Side chains at the interface of a minibinder and RimM

The target was the PRC barrel domain of the ribosome maturation factor RimM from Frankia casuarinae. Its binding site was a largely nonpolar patch of strands, bordered by loops and acidic side chains.

Target sequence: VEMWWDRDLVGLRAVTTAGMLLGHVTDIIHSPAGDLLAIGGPDGGEHLVPFVRDIVPTVDPPAGRIVVDPPPGL

Starting minibinder, 77 residues: PSRTELFIRAYIAMAKYLASRAEKEDAKIAAEIKKDLNELEKKFKDFQKRPLSKKEKKEFTKEFEKILLRAYKLANQ

Modelled complex:
């Protein structure tokens, strides 16, 4: 059973399933219905994505990255 | 976009995901949740045209939290 602490996720590279670099995880936002990942882009842009398998299909801290598949509008 | 806009977009996506997962459990309630989400999305689109007051932000957030909780409960029955 694998569990991820905030410190294990902050700093990971975030790429899309299409291979585009979104940025790096900067924060995890905890809410009653689930967690959001905050991803800071290289140009100062920010993305907030739900931390759920359909939107974040890959979490690979040993490789230093996550893969994100955002739905339209994210 | 403001941090509030990013947060609301992420919440809409989370609620849609949960409602889609819940469809197999109760298609009628899942459809009602999706309808309520579509209505809130329209309000959000209108609110992007002007700054929201503190009261408007609170009421909007409350409405989202109610729908999100309904979707969460249905998906985890």

All structures were generated by a model, and every effect on binding was predicted from them, not measured.

At the start, the binder's first helix supplied most of the interface. Its Arg3 formed a salt bridge with target Glu46, while Leu6, Phe7 and Ala10 together covered target Ile29, Leu36 and Leu48. Farther along, binder Tyr11 met target Ser31, Ala13 met Leu74, and Met14 and Tyr17 lay around target Pro50 and Val52. From the third helix, Leu68 touched target Ala33.

The first design changed tyrosine 17 to lysine, and its predicted grip on the target loosened greatly. The tyrosine had rested against target Val52 and Asp54, whereas the variant could not be placed reliably. A lysine might have paired with the aspartate, but perhaps its flexible, charged side chain was poorly suited to lying beside valine. The starting design remained the running best.

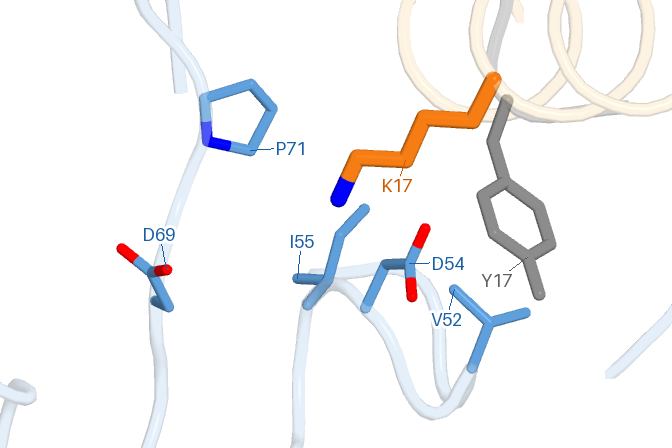
Tyrosine 17 to lysine, overlaid on the earlier pose near target Val52, Asp54 and Ile55, with the old side chain gray, the new one orange and target residues blue. Only one of the repeated predictions is pictured each time, with dashes for its possible hydrogen bonds; some don't hold up in repeat predictions, and the text doesn't count them.

Changing tyrosine 72 to aspartate was predicted to roughly preserve the affinity of the running best. This third-helix tyrosine had only grazed target Ala33, and the aspartate made no lasting contact, so there was apparently little to lose. The edit was not adopted from this design.

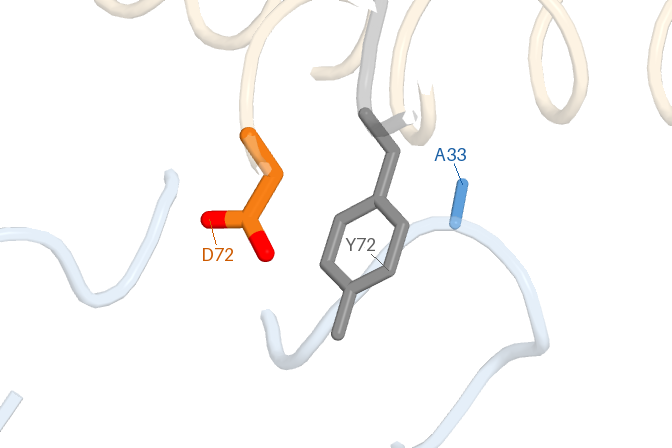
Tyrosine 72 to aspartate, beside target Ala33.

Applied to the running best, methionine 14 to serine strongly disfavored predicted binding. Methionine had lain against target Gly34 and Pro50, and with serine no dependable binding arrangement emerged. A short, polar side chain probably could not fill the space between that loop and strand.

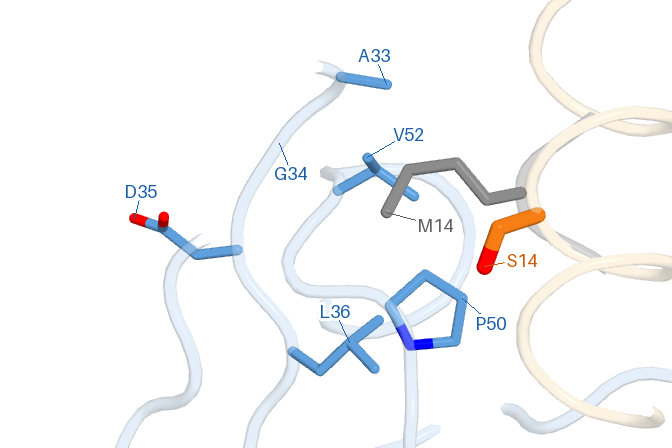
Methionine 14 to serine, overlaid on the earlier pose near target Gly34, Leu36 and Pro50.

Arginine 3 to methionine and tyrosine 17 to threonine were computed together against the running best, and the outcome was strongly negative for binding. Methionine could not replace arginine's salt bridge to target Glu46, and threonine offered less surface than the ring that had met Val52 and Asp54. The binder's placement became uncertain, and this design alone could not divide the loss between the edits.

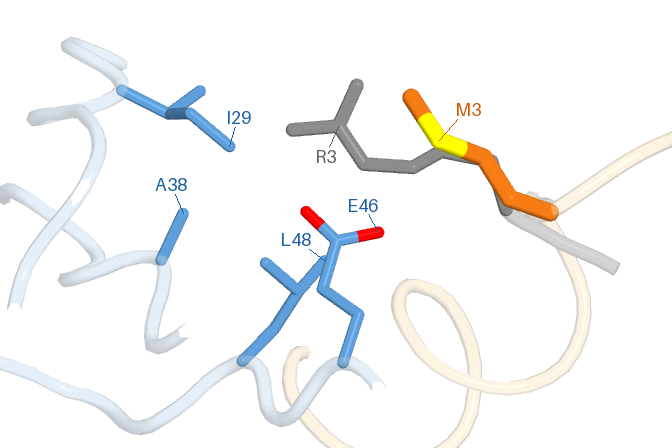
Arginine 3 to methionine, overlaid on the earlier pose near target Ile29, Glu46 and Leu48.

Predicted affinity after changing leucine 6 to histidine stood far below that of the running best. Leucine had fitted against target Glu46 and Leu48, but the variant had no well-defined position on the target. A rigid, more polar ring was plausibly a poor substitute for an aliphatic side chain against these strands.

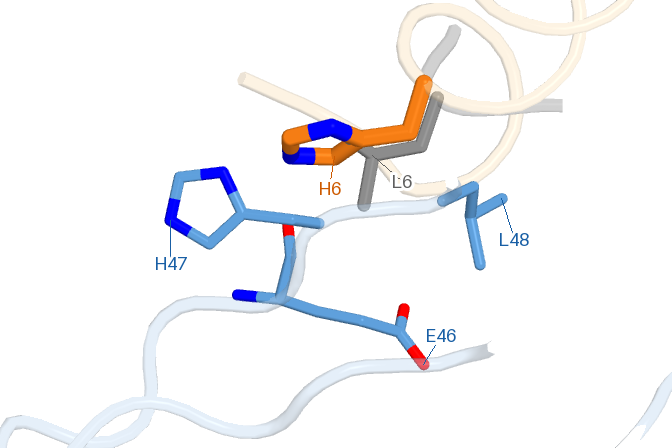
Leucine 6 to histidine, near target Glu46, His47 and Leu48.

The next design combined leucine 68 to isoleucine with tyrosine 72 to aspartate, and it was predicted to bind more tightly than the running best. Isoleucine kept the contact with target Ala33, while aspartate gave up tyrosine's glancing one. On the first helix, Tyr11 gained a hydrogen bond to target Ser31 and contact with Ala33, and binder Ala13 reached target Pro50. Since the aspartate alone had been neutral, the isoleucine or the pairing probably helped the helices settle against the site. Both edits were carried forward.

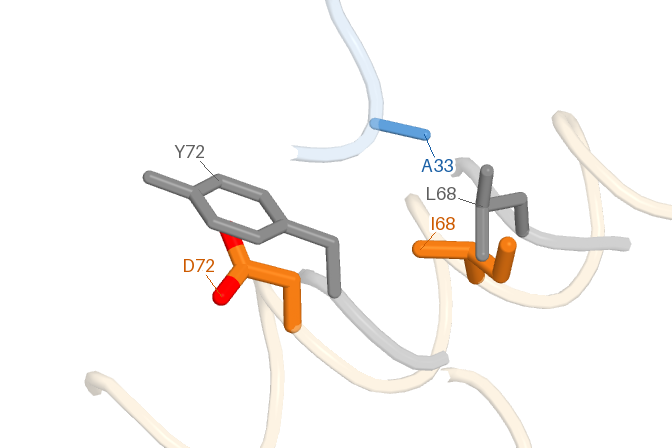
Leucine 68 to isoleucine and tyrosine 72 to aspartate, beside target Ala33.

With leucine 6 to tryptophan, the modelled grip loosened sharply relative to the new running best. Where leucine had met target Glu46 and Leu48, no trustworthy fit was found for the variant. Tryptophan is largely nonpolar, so the result suggested that size and shape mattered here as well as polarity.

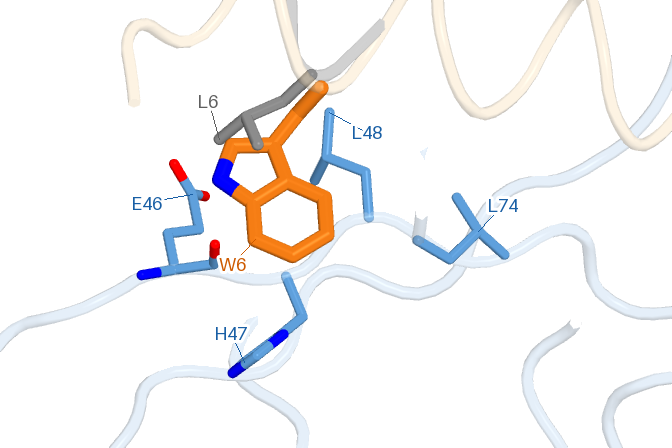
Leucine 6 to tryptophan, overlaid on the earlier pose near target Glu46, Leu48 and Leu74.

Alanine 13 to glycine, compared with the running best, was predicted to reduce affinity greatly. The alanine methyl group had nestled against target Pro50 and Leu74, and without it the bound arrangement was unresolved. Glycine removes packing surface and also tends to destabilize helices, and either effect could have contributed.

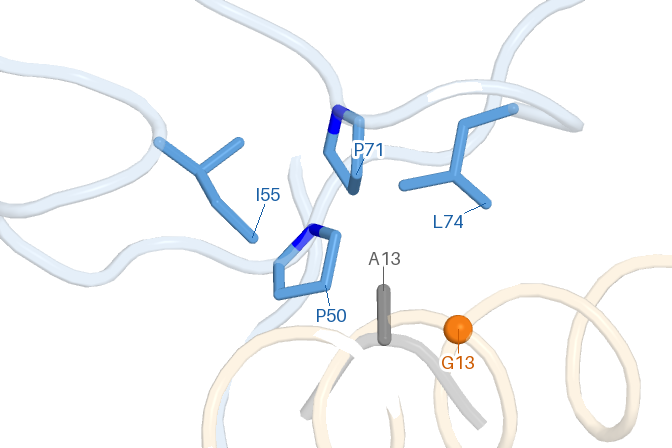
Alanine 13 to glycine, near target Pro50, Ile55 and Leu74.

Introduced into the running best, leucine 6 to tyrosine heavily disfavored binding in the prediction. Leucine's fit against target Glu46 and Leu48 again gave way to an uncertain placement. Histidine, tryptophan and tyrosine differ in chemistry but all have flat, rigid rings, which this position seemed unable to accommodate.

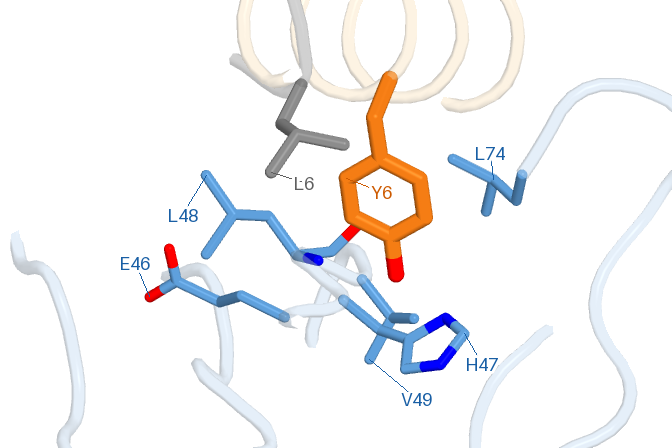
Leucine 6 to tyrosine, overlaid on the earlier pose near target Glu46, His47 and Leu48.

Tyrosine 17 to threonine was computed on its own against the running best, and the outcome was essentially flat for binding. Threonine still touched target Asp54 but no longer Val52, and binder Ala13 and Met14 lost their contacts with target Pro50 and Gly34, respectively. A new salt bridge from binder Arg21 to target Asp54 may have compensated. This cast suspicion on the arginine edit in the earlier pair, although the binder had since changed. Tyrosine was retained.

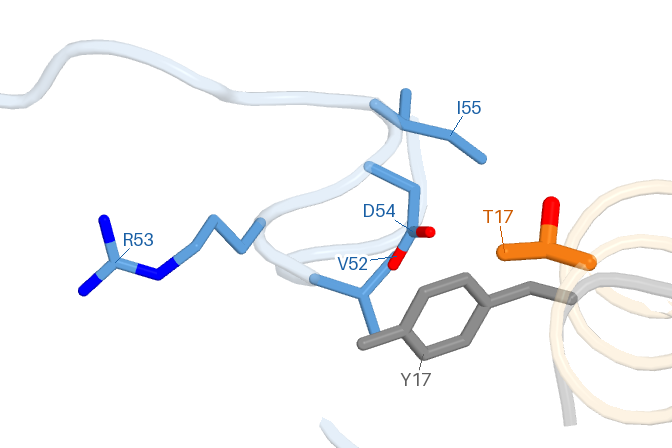
Tyrosine 17 to threonine, near target Val52, Asp54 and Ile55.

After alanine 19 to leucine, expected affinity stood above that of the running best. Neither residue at this first-helix position made a persistent contact with the target, so the contacts did not explain the gain. Better packing within the binder was one possibility. The edit was carried forward.

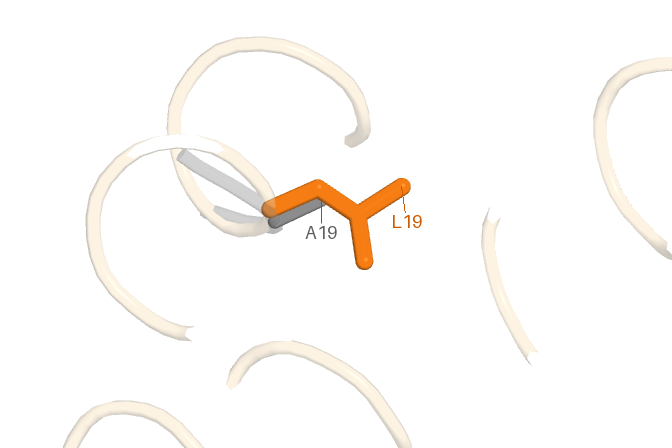
Alanine 19 to leucine, with no target residue near enough to be drawn.

Methionine 14 to tryptophan was evaluated next, and the design was predicted to bind about as tightly as the running best. Tryptophan kept methionine's contacts with target Gly34 and Pro50, added Ala33, Leu36 and Val52, and hydrogen bonded to the backbone of Gly34 and Asp35. The binder shifted, bringing its Leu6 to target Ile29 and its Phe7 to Ser31 and Pro32, but drawing its Arg3 and Leu6 away from target Glu46. The gains and losses apparently cancelled, and methionine stayed.

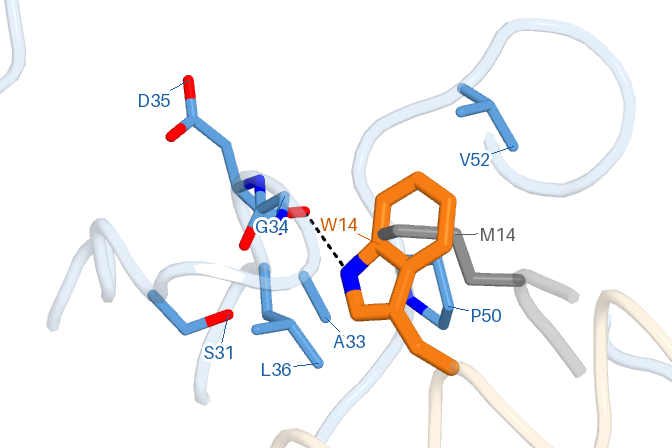
Methionine 14 to tryptophan, among target Gly34, Asp35, Leu36, Pro50 and Val52.

With phenylalanine 7 to glutamine, the predicted grip on the target tightened greatly. Phenylalanine had spanned target Ile29, Leu36 and Leu48, whereas glutamine touched only Ile29. The binder moved, so that its Leu6 and Ala10 also met Ile29 and its Tyr11 hydrogen bonded to the backbone of target His30, while Arg3 and Leu6 left target Glu46. The bulky ring may have kept the helix from a better seating, even though it matched the nonpolar surface chemically. This design became the running best.

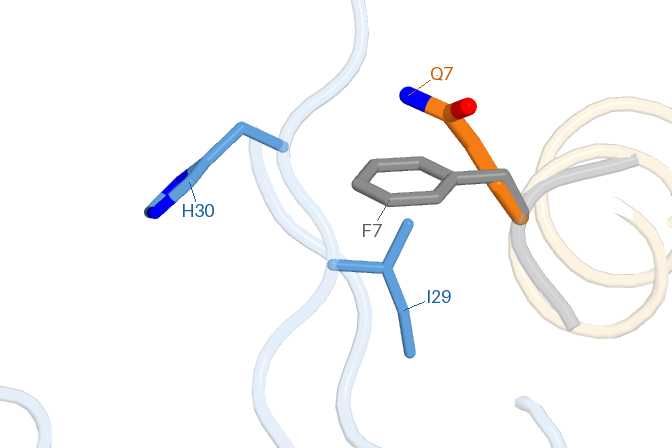
Phenylalanine 7 to glutamine near target Ile29 and His30, with the old binder overlaid on the new pose.

Arginine 9 to asparagine was predicted to reduce affinity far below that of the running best. In the shifted arrangement, this first-helix arginine had supplied the salt bridge to target Glu46, while the shorter, neutral asparagine only brushed Gly73 and Leu74. The binder moved again, its Arg3 returning to Glu46 and its Gln7 reaching target Leu36. Binder Leu6 and Ala10 left target Ile29, and the hydrogen bond to His30 disappeared. Arg9 therefore seemed to hold the newer seating in place.

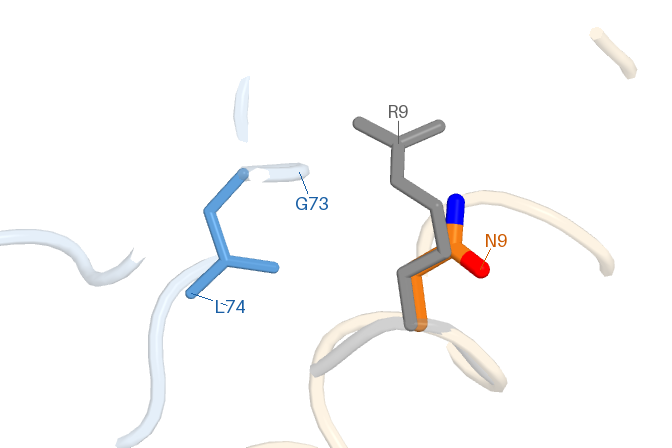
Arginine 9 to asparagine near target Gly73 and Leu74, with the old binder overlaid on the new pose.

Applied to the running best, arginine 21 to leucine was about neutral for predicted binding. Both side chains merely skimmed target Asp54 from the first helix, which suggested that the charge contributed little while Tyr17 was present. The edit was not kept.

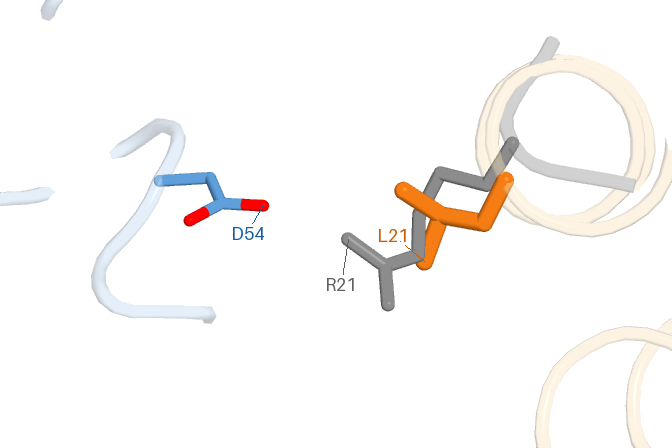
Arginine 21 to leucine, beside target Asp54.

For methionine 14 to valine together with leucine 69 to glutamine, the computed outcome against the running best was strongly negative for binding. Methionine had covered target Ala33, Gly34, Leu36 and Pro50, of which valine reached only Pro50. On the third helix, glutamine lost leucine's contact with target Pro32. The binder shifted, its Arg3 and Leu6 returning to target Glu46, while Leu6 and Ala10 left target Ile29 and Tyr11 lost its bond to His30. A cost from shortening residue 14 would agree with the serine result, but neither edit was tested alone.

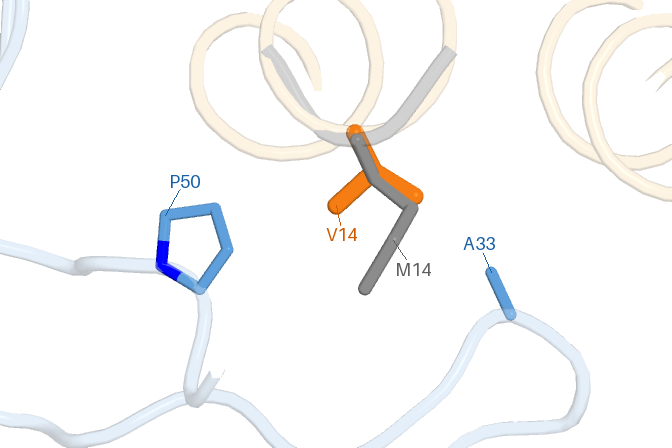
Methionine 14 to valine near target Ala33 and Pro50, with the old binder overlaid on the new pose.

Modelled affinity after glutamate 65 to tryptophan stood roughly level with that of the running best. Either side chain leaned on target Pro32 from the third helix, and the variant lost the hydrogen bond from binder Tyr11 to target His30. The larger ring found no new partner, and the edit was not kept.

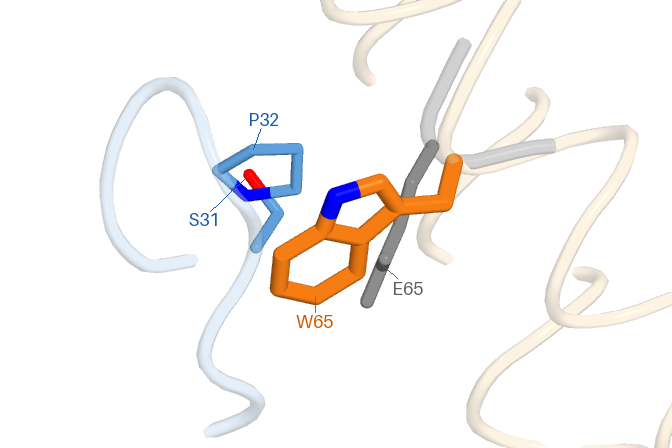
Glutamate 65 to tryptophan, near target Ser31 and Pro32.

The best design overall carried phenylalanine 7 to glutamine, alanine 19 to leucine, leucine 68 to isoleucine and tyrosine 72 to aspartate. It was predicted to bind far better than the start, with a confidently modelled interface.

Final sequence: PSRTELQIRAYIAMAKYLLSRAEKEDAKIAAEIKKDLNELEKKFKDFQKRPLSKKEKKEFTKEFEKIILRADKLANQ

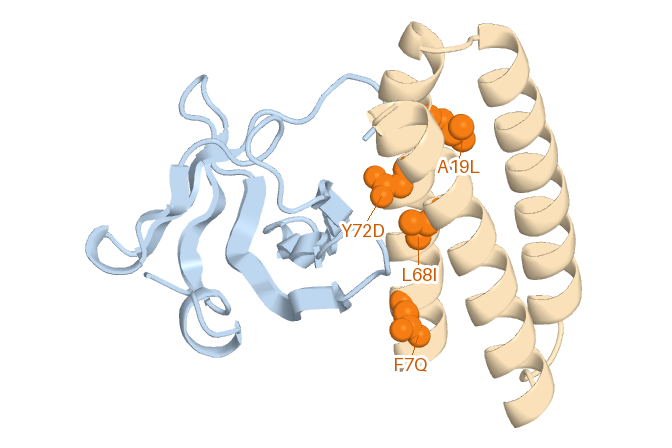
The whole final complex, with the target pale blue, the binder pale orange and the side chains that differ from the start as orange spheres.

Taken together, the predictions favored a first helix seated across target Ile29, Leu36, Leu48 and Pro50. Binder Leu6, Ala10 and Ala13 supplied compact nonpolar packing, and glutamine suited position 7 much better than phenylalanine. Position 14 favored a large nonpolar side chain, either methionine or tryptophan. Around this center, binder Arg9 paired with target Glu46 and Arg3 with Asp27, while Tyr11 hydrogen bonded to the His30 backbone and Tyr17 to Asp54. The third helix covered target Pro32 and Ala33, with Ile68 favored in combination with Asp72, and leucine was preferred at position 19, away from the interface.

The predictions disfavored rings at binder position 6, asparagine in place of Arg9, glycine at 13, serine and possibly other short side chains at 14, and lysine at 17, although threonine was tolerated there in one background. Positions 21 and 65 accepted the edits tried without benefit. Across the series, the seating of the whole helix appeared to matter more than how much of the target any one side chain touched.